The binder covers a mixed surface on an S26 family signal peptidase from Actinomycetes: exposed strands rich in valine, a proline-containing loop beside them, and polar loops leading toward a short helix. It is a 71-residue minibinder made of a short strand, a loop and two helices.

Target sequence: MAAVLLAGAGAAALALAARRGLAVVEVVGESMVPTMLPGDRLLAVRLPRLARRGRCVILREEVPTPEREMMVVKRLMAMGGDPVPPGVRRFPGDGGGNRVPPGKVVVFGDGTHSTDSRQYGFVAESKIAAVVVTKLSGAR

Starting binder sequence: GPRIYAGAESDEELLAFAAEVERRFRAVADREDEDESEEERERRRAEVERELRALRRFVERERRNLALAQQ

In silico complex, binder last:
């Protein structure tokens, strides 16, 4: 009896935590085309530790909107210790040589003219707020 | 649900996006709330003006970066 109740409470707590960590978001803009089209809906999880090279991430770089809920989505191209991808903008004092410095990441949009690390260089890893898990709907 | 900005591919797209966001900010500024005092209304309008200035700075930055991406 007690073990069953503890398992139920644990499962309920886990379910509640998972619900708070998930988001369904809608894509605005074309800098992730063709991977994501404007109007696509995505499932994202608020677990930045799941970020891996090749996955799409949501960054805390907020777009000024009345809802205060619009953040930026890009593809994670490199993390600290990885080779710096071609084309990344470098600034004096960045450090790291040909490797991404600790605590920094490189992000690209998939679109042809995306504004990303090719223009603004390394991004603090702490800016990653969520990881995109899957596309829920898209063009038919 | 919440929206996530992927970025613009052109000046036209960026300016259209900014115009839409500005329209939404103006709607917030013009909203009439039932129990709102005149002081609260003025505070809300001042907040909207601050946000519109932030939007203009965001657009200016994005335009510069977009121009660099296209060279």
């Amino acid at each position: 009896m007690a073990a069953v109740l503890l398992a139920g409470a644990g499962a309920a707590a886990l379910a509640l935590a998972a619900r708070r960590g998930l988001a369904v978001v809608e894509v605005v803009g074309e800098s992730m085309v063709p991977t994501m089209l404007p109007g696509d809906r995505l499932l994202a999880v608020r677990l930045p530790r799941l970020a891996r090279r090749g996955r799409c991430v949501i960054l805390r770089e907020e777009v000024p909107t009345p809802e205060r809920e619009m953040m930026v989505v890009k593809r994670l191209m490199a993390m600290g210790g990885d080779p710096v991808p071609p084309g990344v903008r470098r600034f004096p004092g960045d450090g790291g040589g040909n490797r991404v410095p600790p605590g920094k990441v490189v992000v690209f949009g998939d679109g042809t003219h995306s504004t990303d690390s090719r223009q603004y260089g390394f991004v603090a890893e702490s800016k990653i707020a969520a990881v995109v898990v899957t596309k829920l709907s898209g063009a038919r | 649900g919440p929206r996530i900005y992927a970025g613009a591919e052109s000046d036209e797209e960026l300016l259209a996006f900014a115009a839409e966001v500005e329209r939404r900010f103006r709607a917030v500024a013009d909203r009439e709330d039932e129990d709102e005092s005149e002081e609260e209304r003025e505070r809300r309008r001042a907040e909207v003006e601050r946000e519109l200035r932030a939007l203009r700075r965001f657009v200016e930055r994005e335009r510069r970066n977009l121009a660099l991406a296209q060279q």

Every structure and binding outcome here comes from prediction, and none from measurement.

Initially, the binder's strand pairs with the target's backbone, its loop lies along target Glu30 and Ser31, and its helices cover target Val63 to Glu67 and reach His113. Each variant is built on and compared with the incumbent, the best design so far.

## Variant 1: G1A, E9P, R61S

Binder Gly1 has no steady contact, Glu9 hydrogen-bonds to the backbone of target Thr112 and His113, and Arg61 forms a salt bridge with target Glu61. Predicted binding is much weaker, with no reliable placement of the binder. Proline cannot reproduce the glutamate's hydrogen bonds, but the lost salt bridge may also matter.

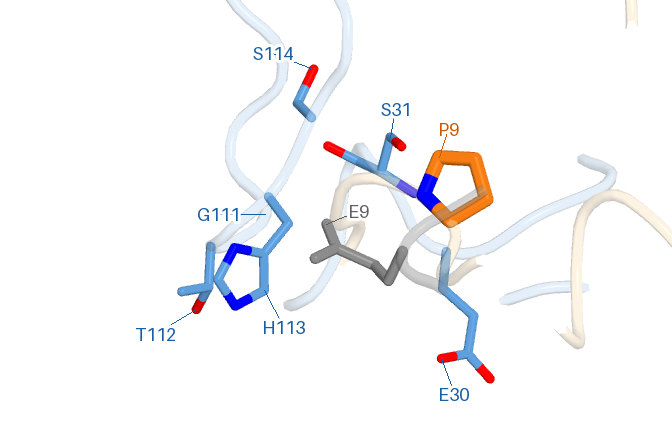
E9P overlaid on the incumbent's pose near target Glu30, Ser31 and His113, with the old side chain gray, the new one orange and target residues blue. Each close-up shows one of several predicted models, with close polar atoms joined by dashes; some don't hold up in repeat predictions, and the text doesn't count them.

## Variant 2: F17W, A54E, F58L

Binder Phe17 rests against target Val28, Val63 and Met70, Ala54 against Pro64, and Phe58 against Val63 and Pro64. These mutations are expected to reduce affinity sharply, and the complex becomes uncertain. Resizing both aromatics while adding a charge may spoil this nonpolar patch.

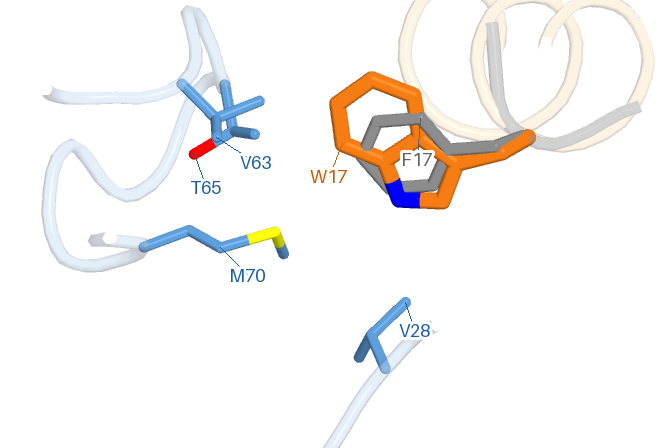
F17W overlaid on the incumbent's pose, with target Val28, Val63 and Met70.

## Variant 3: R24W

Binder Arg24 lies against target Pro66 and pairs with Glu67. With tryptophan, predicted binding is far weaker and no dependable pose emerges. The likely cause is that a rigid, neutral ring cannot replace the salt bridge.

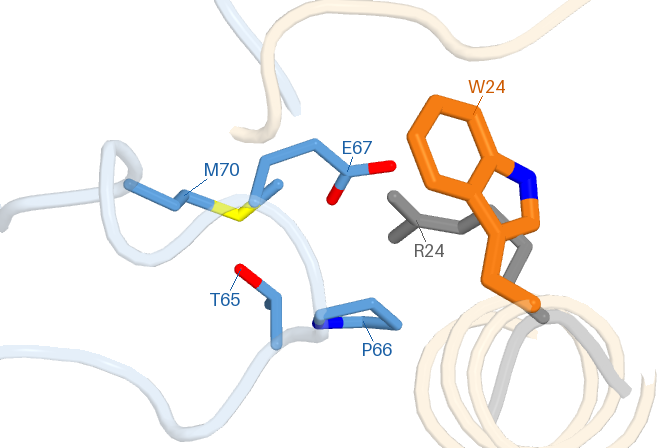
R24W overlaid on the incumbent's pose, with target Pro66 and Glu67.

## Variant 4: V21T

Binder Val21, in the first helix, touches target Thr65. The mutation is expected to enhance affinity greatly, and this variant becomes the incumbent.

Thr21 keeps that contact. Elsewhere, binder Tyr5 gains packing against target Val28 and Val72, and binder Glu9 gains a hydrogen bond to target Ser31. Threonine preserves valine's shape while adding a hydroxyl, which may suit a polar neighbour, though the local contact does not explain so large a gain.

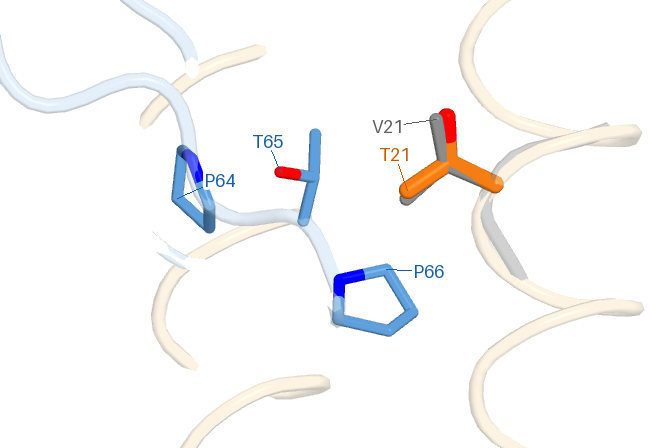
V21T beside target Pro64, Thr65 and Pro66.

## Variant 5: Y5R

Binder Tyr5 sits among target Val28, Val63, Met70 and Val72, and pairs through its backbone with Met71 and Val73. Predicted binding is much weaker, and the binder's position is unresolved. Arginine probably puts a charge where these hydrophobic residues favor a ring.

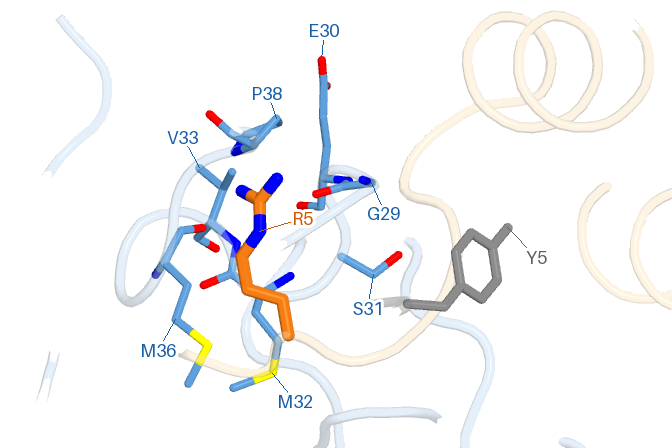
Y5R overlaid on the incumbent's pose, with target Glu30, Ser31 and Met32.

## Variant 6: E9N, F25A, N65R

Binder Glu9 hydrogen-bonds to target Ser31 and the backbone of Thr112 to Ser114. Binder Phe25 covers target Pro64 to Pro66, and Asn65 meets Thr115 and Gln119. A large reduction in affinity is expected, and no trustworthy complex forms. Shortening Glu9 and removing the Phe25 ring could each be costly, but the mutations cannot be separated.

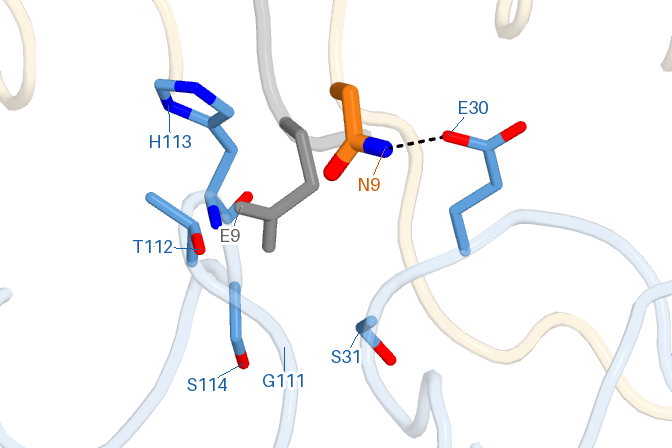
E9N with target Ser31, Thr112, His113 and Ser114.

## Variant 7: G7T

The backbone of binder Gly7 hydrogen-bonds to target Glu30 and Ser31. Threonine makes predicted binding far weaker, leaving the docking in doubt. This close approach may require glycine's small size or its unusual backbone angles.

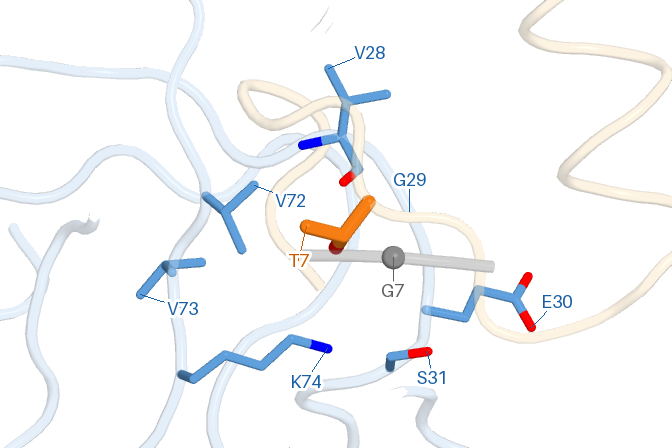
G7T overlaid on the incumbent's pose, with target Gly29, Glu30 and Ser31.

## Variant 8: T21R, A54G, Q70E

Binder Thr21, Ala54 and Gln70 touch target Thr65, Pro64 and His113, respectively. Together the mutations are expected to reduce affinity greatly, and the model settles on no convincing arrangement. Arginine may crowd the target loop, or glycine may loosen the binder's second helix.

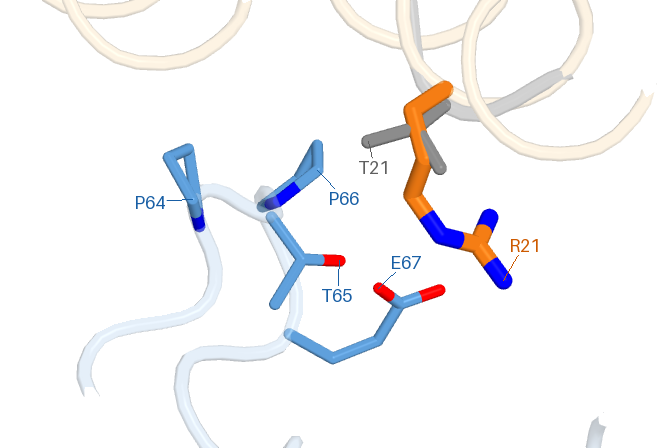
T21R near target Pro64 to Glu67.

## Variant 9: L66W

Binder Leu66, late in the second helix, leans on target Thr115. Predicted binding is much weaker with tryptophan.

Trp66 reaches target His113 and hydrogen-bonds to Thr115, and small contacts appear elsewhere. However, the Tyr5 and Glu9 contacts that arrived with V21T disappear. The bulky ring may shift the binder, gaining at the rim but losing at the centre.

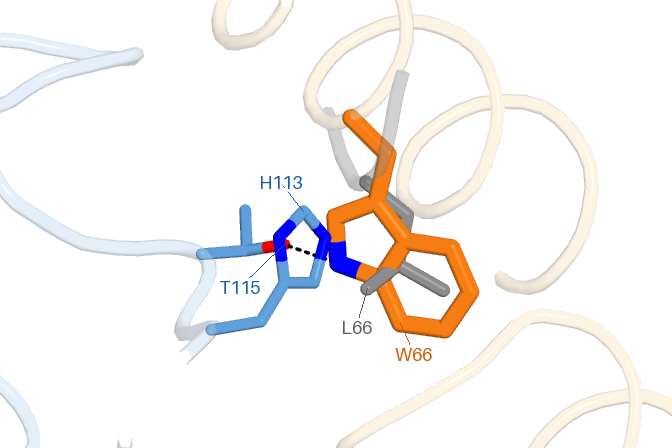
L66W with target His113 and Thr115.

## Variant 10: Q70R

Binder Gln70 rests against target His113. Predicted binding is essentially unchanged, so the incumbent stays. Arg70 keeps the contact, while binder Tyr5 loses target Val72. This position near the chain's end seems to accept either long polar side chain.

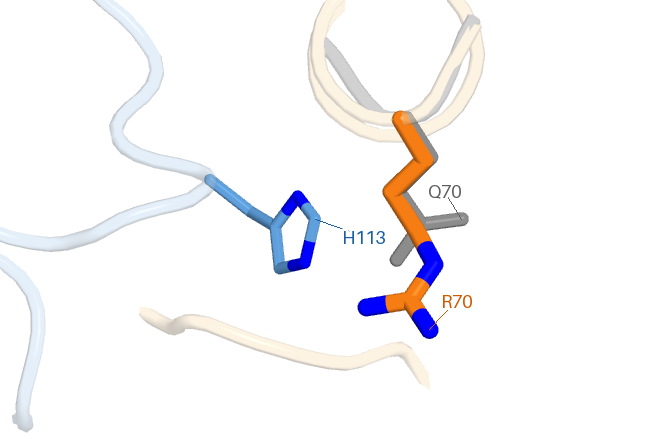
Q70R beside target His113.

## Variant 11: G7A, E47M, L68N

Binder Gly7 bonds through its backbone to target Glu30 and Ser31, Glu47 has no stable contact in the incumbent, and Leu68 touches target Gln119. Expected affinity falls steeply, with no credible pose. Given G7T, even a methyl group at position 7 is suspect, although this variant does not isolate it.

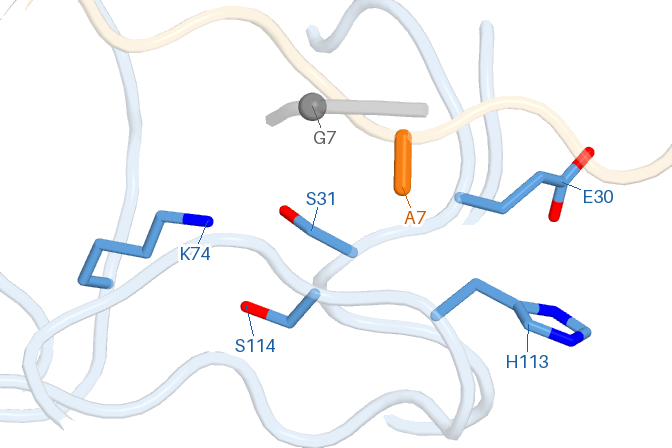
G7A with target Glu30, Ser31 and Lys74.

## Variant 12: I4M

Binder Ile4 pairs with the backbone of target Glu26 and Val28, and nestles among Val25, Val27, Ile58 and Met71 to Val73. Predicted binding is far weaker, and the binder cannot be placed with confidence. Methionine is also hydrophobic, so the problem may be its length or its lack of the beta branching that favors strands.

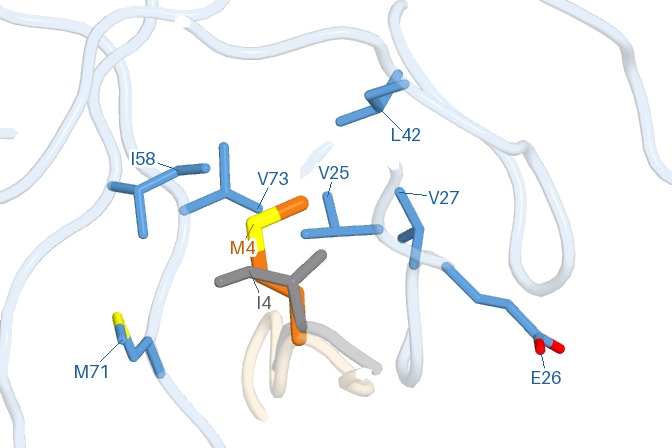
I4M among target Val25, Val27, Ile58 and Val73.

## Variant 13: E9D, F17Y, F58M

Binder Glu9 bonds to target Ser31 and Thr112 to Ser114, while Phe17 and Phe58 share target Val63. Though chemically conservative, the set is expected to reduce affinity substantially and yields no reliable structure. Aspartate may fall short of glutamate's partners, or the altered rings may fit the nonpolar patch poorly.

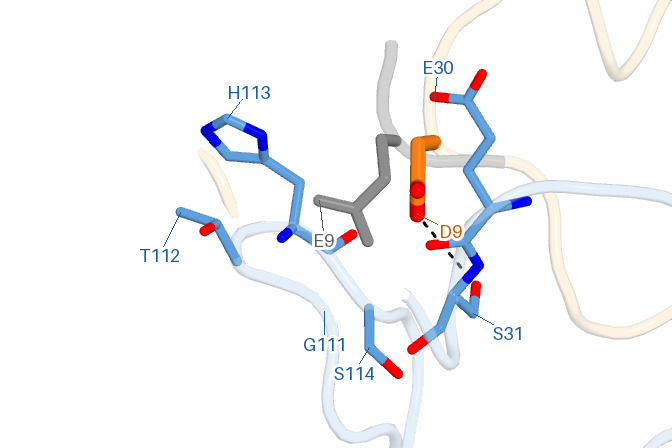
E9D with target Ser31 and Gly111 to Ser114.

## Variant 14: A8F, L55F, L68P

The backbone of binder Ala8 bonds to target Ser31, Leu55 grazes target Pro64, and Leu68 touches target Gln119. Predicted binding is weaker.

Phe8 adds packing on target Val28 to Glu30, and Phe55 on Val63 to Thr65, but Pro68 loses Gln119. Hydrogen bonds rearrange, with binder Glu9 losing target Ser114 and binder Glu13 losing target Glu30. Proline may disrupt the helix, or the new rings may displace the binder.

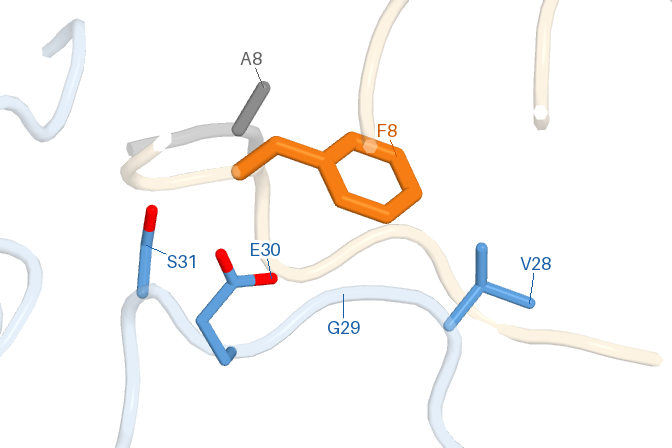
A8F with target Val28 to Ser31.

## Variant 15: Y5F

The ring of binder Tyr5 contacts target Val28, Val63, Met70 and Val72. Removing its hydroxyl is expected to reduce affinity. Phe5 keeps the backbone pairing and all the packing except Val72. Q70R loses that contact with little effect, so the contacts do not readily explain the preference for tyrosine.

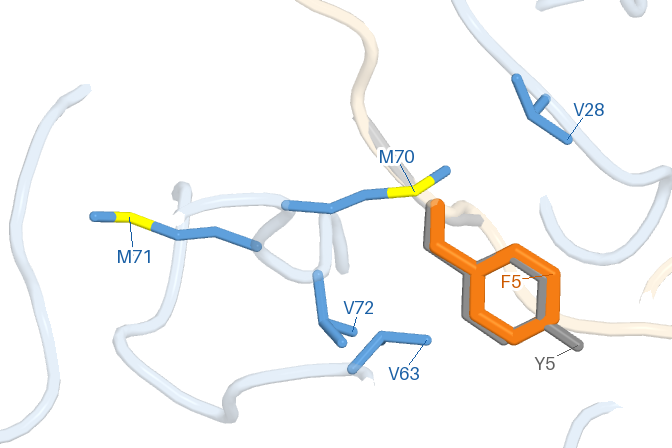
Y5F with target Val28, Val63, Met70 and Val72.

## Variant 16: R24A, E51F, A54T

Binder Arg24 touches target Pro66 and pairs with Glu67, Glu51 brushes target Pro64, and Ala54 sits against it. Predicted binding is much weaker, with the pose undetermined. As with R24W, losing the salt bridge is a plausible cause, though crowding around Pro64 could contribute.

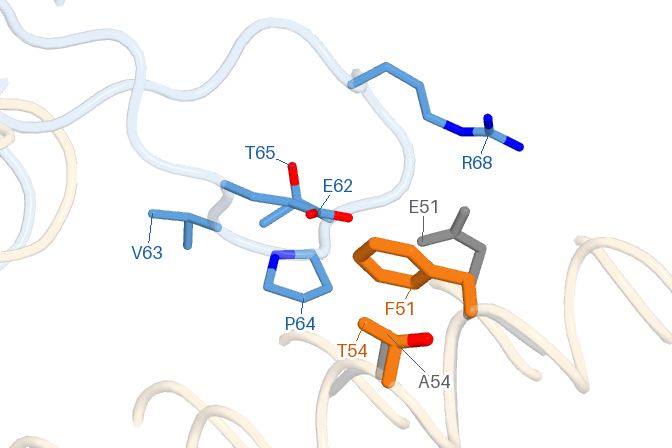
E51F and A54T overlaid on the incumbent's pose, with target Val63, Pro64 and Thr65.

## Variant 17: I4V, E51D, N65Y

Binder Ile4 fills the hydrophobic site around target Val25, Val27 and Ile58, Glu51 skims target Pro64, and Asn65 meets target Thr115 and Gln119. Predicted binding is stronger, and this variant becomes the incumbent.

Val4 keeps the strand pairing and most packing but gives up target Met71 and Val72, and binder Tyr5 also loses Val72. Asp51 remains marginal, while Tyr65 extends to target Tyr120. The added aromatic contact may help, and valine preserves beta branching, but no mutation can be credited alone.

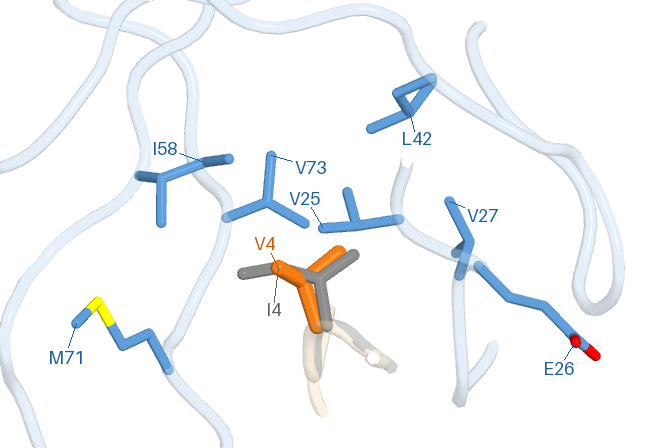
I4V among target Val25, Val27, Ile58 and Val73.

## What this target wants

The best design overall carries V21T, I4V, E51D and N65Y. Its modelled interface is confident, and its predicted binding is much stronger than that of the starting design.

Final binder sequence: GPRVYAGAESDEELLAFAAETERRFRAVADREDEDESEEERERRRAEVERDLRALRRFVERERRYLALAQQ

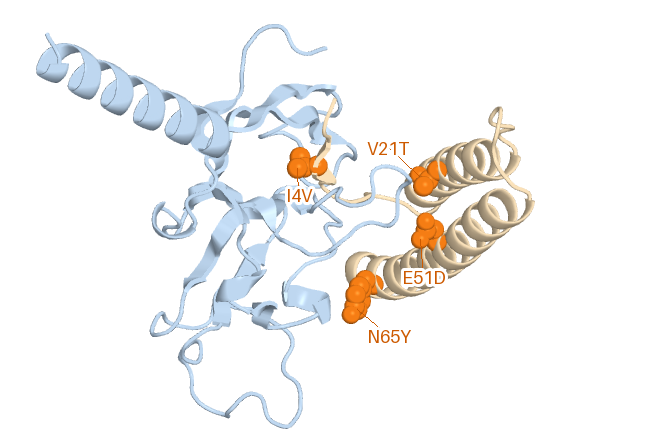
The final complex, with the target pale blue, the binder pale orange and side chains that differ from the start as orange spheres.

The predictions favor a binder strand paired with target Glu26, Val28, Met71 and Val73, carrying a beta-branched hydrophobic residue at position 4 and tyrosine at 5. The following loop does best with glycine at 7, against target Glu30 and Ser31. Glu9 also appears worth keeping for its hydrogen bonds, although it is only ever replaced alongside other mutations.

Along target Val63 to Glu67, the predictions favor threonine at binder position 21 and arginine at 24. They are also consistent with keeping Phe17, Phe25, Phe58 and a small Ala54, on evidence from combined mutations only. At the rim, tyrosine at 65 belongs to the best combination, and position 70 accepts glutamine or arginine.

The predictions disfavor methionine at 4, arginine or phenylalanine at 5, a side chain at 7, and tryptophan at 24 or 66. Extra contacts from bulky residues do not by themselves improve predicted binding, particularly when the strand and loop lose contacts in exchange.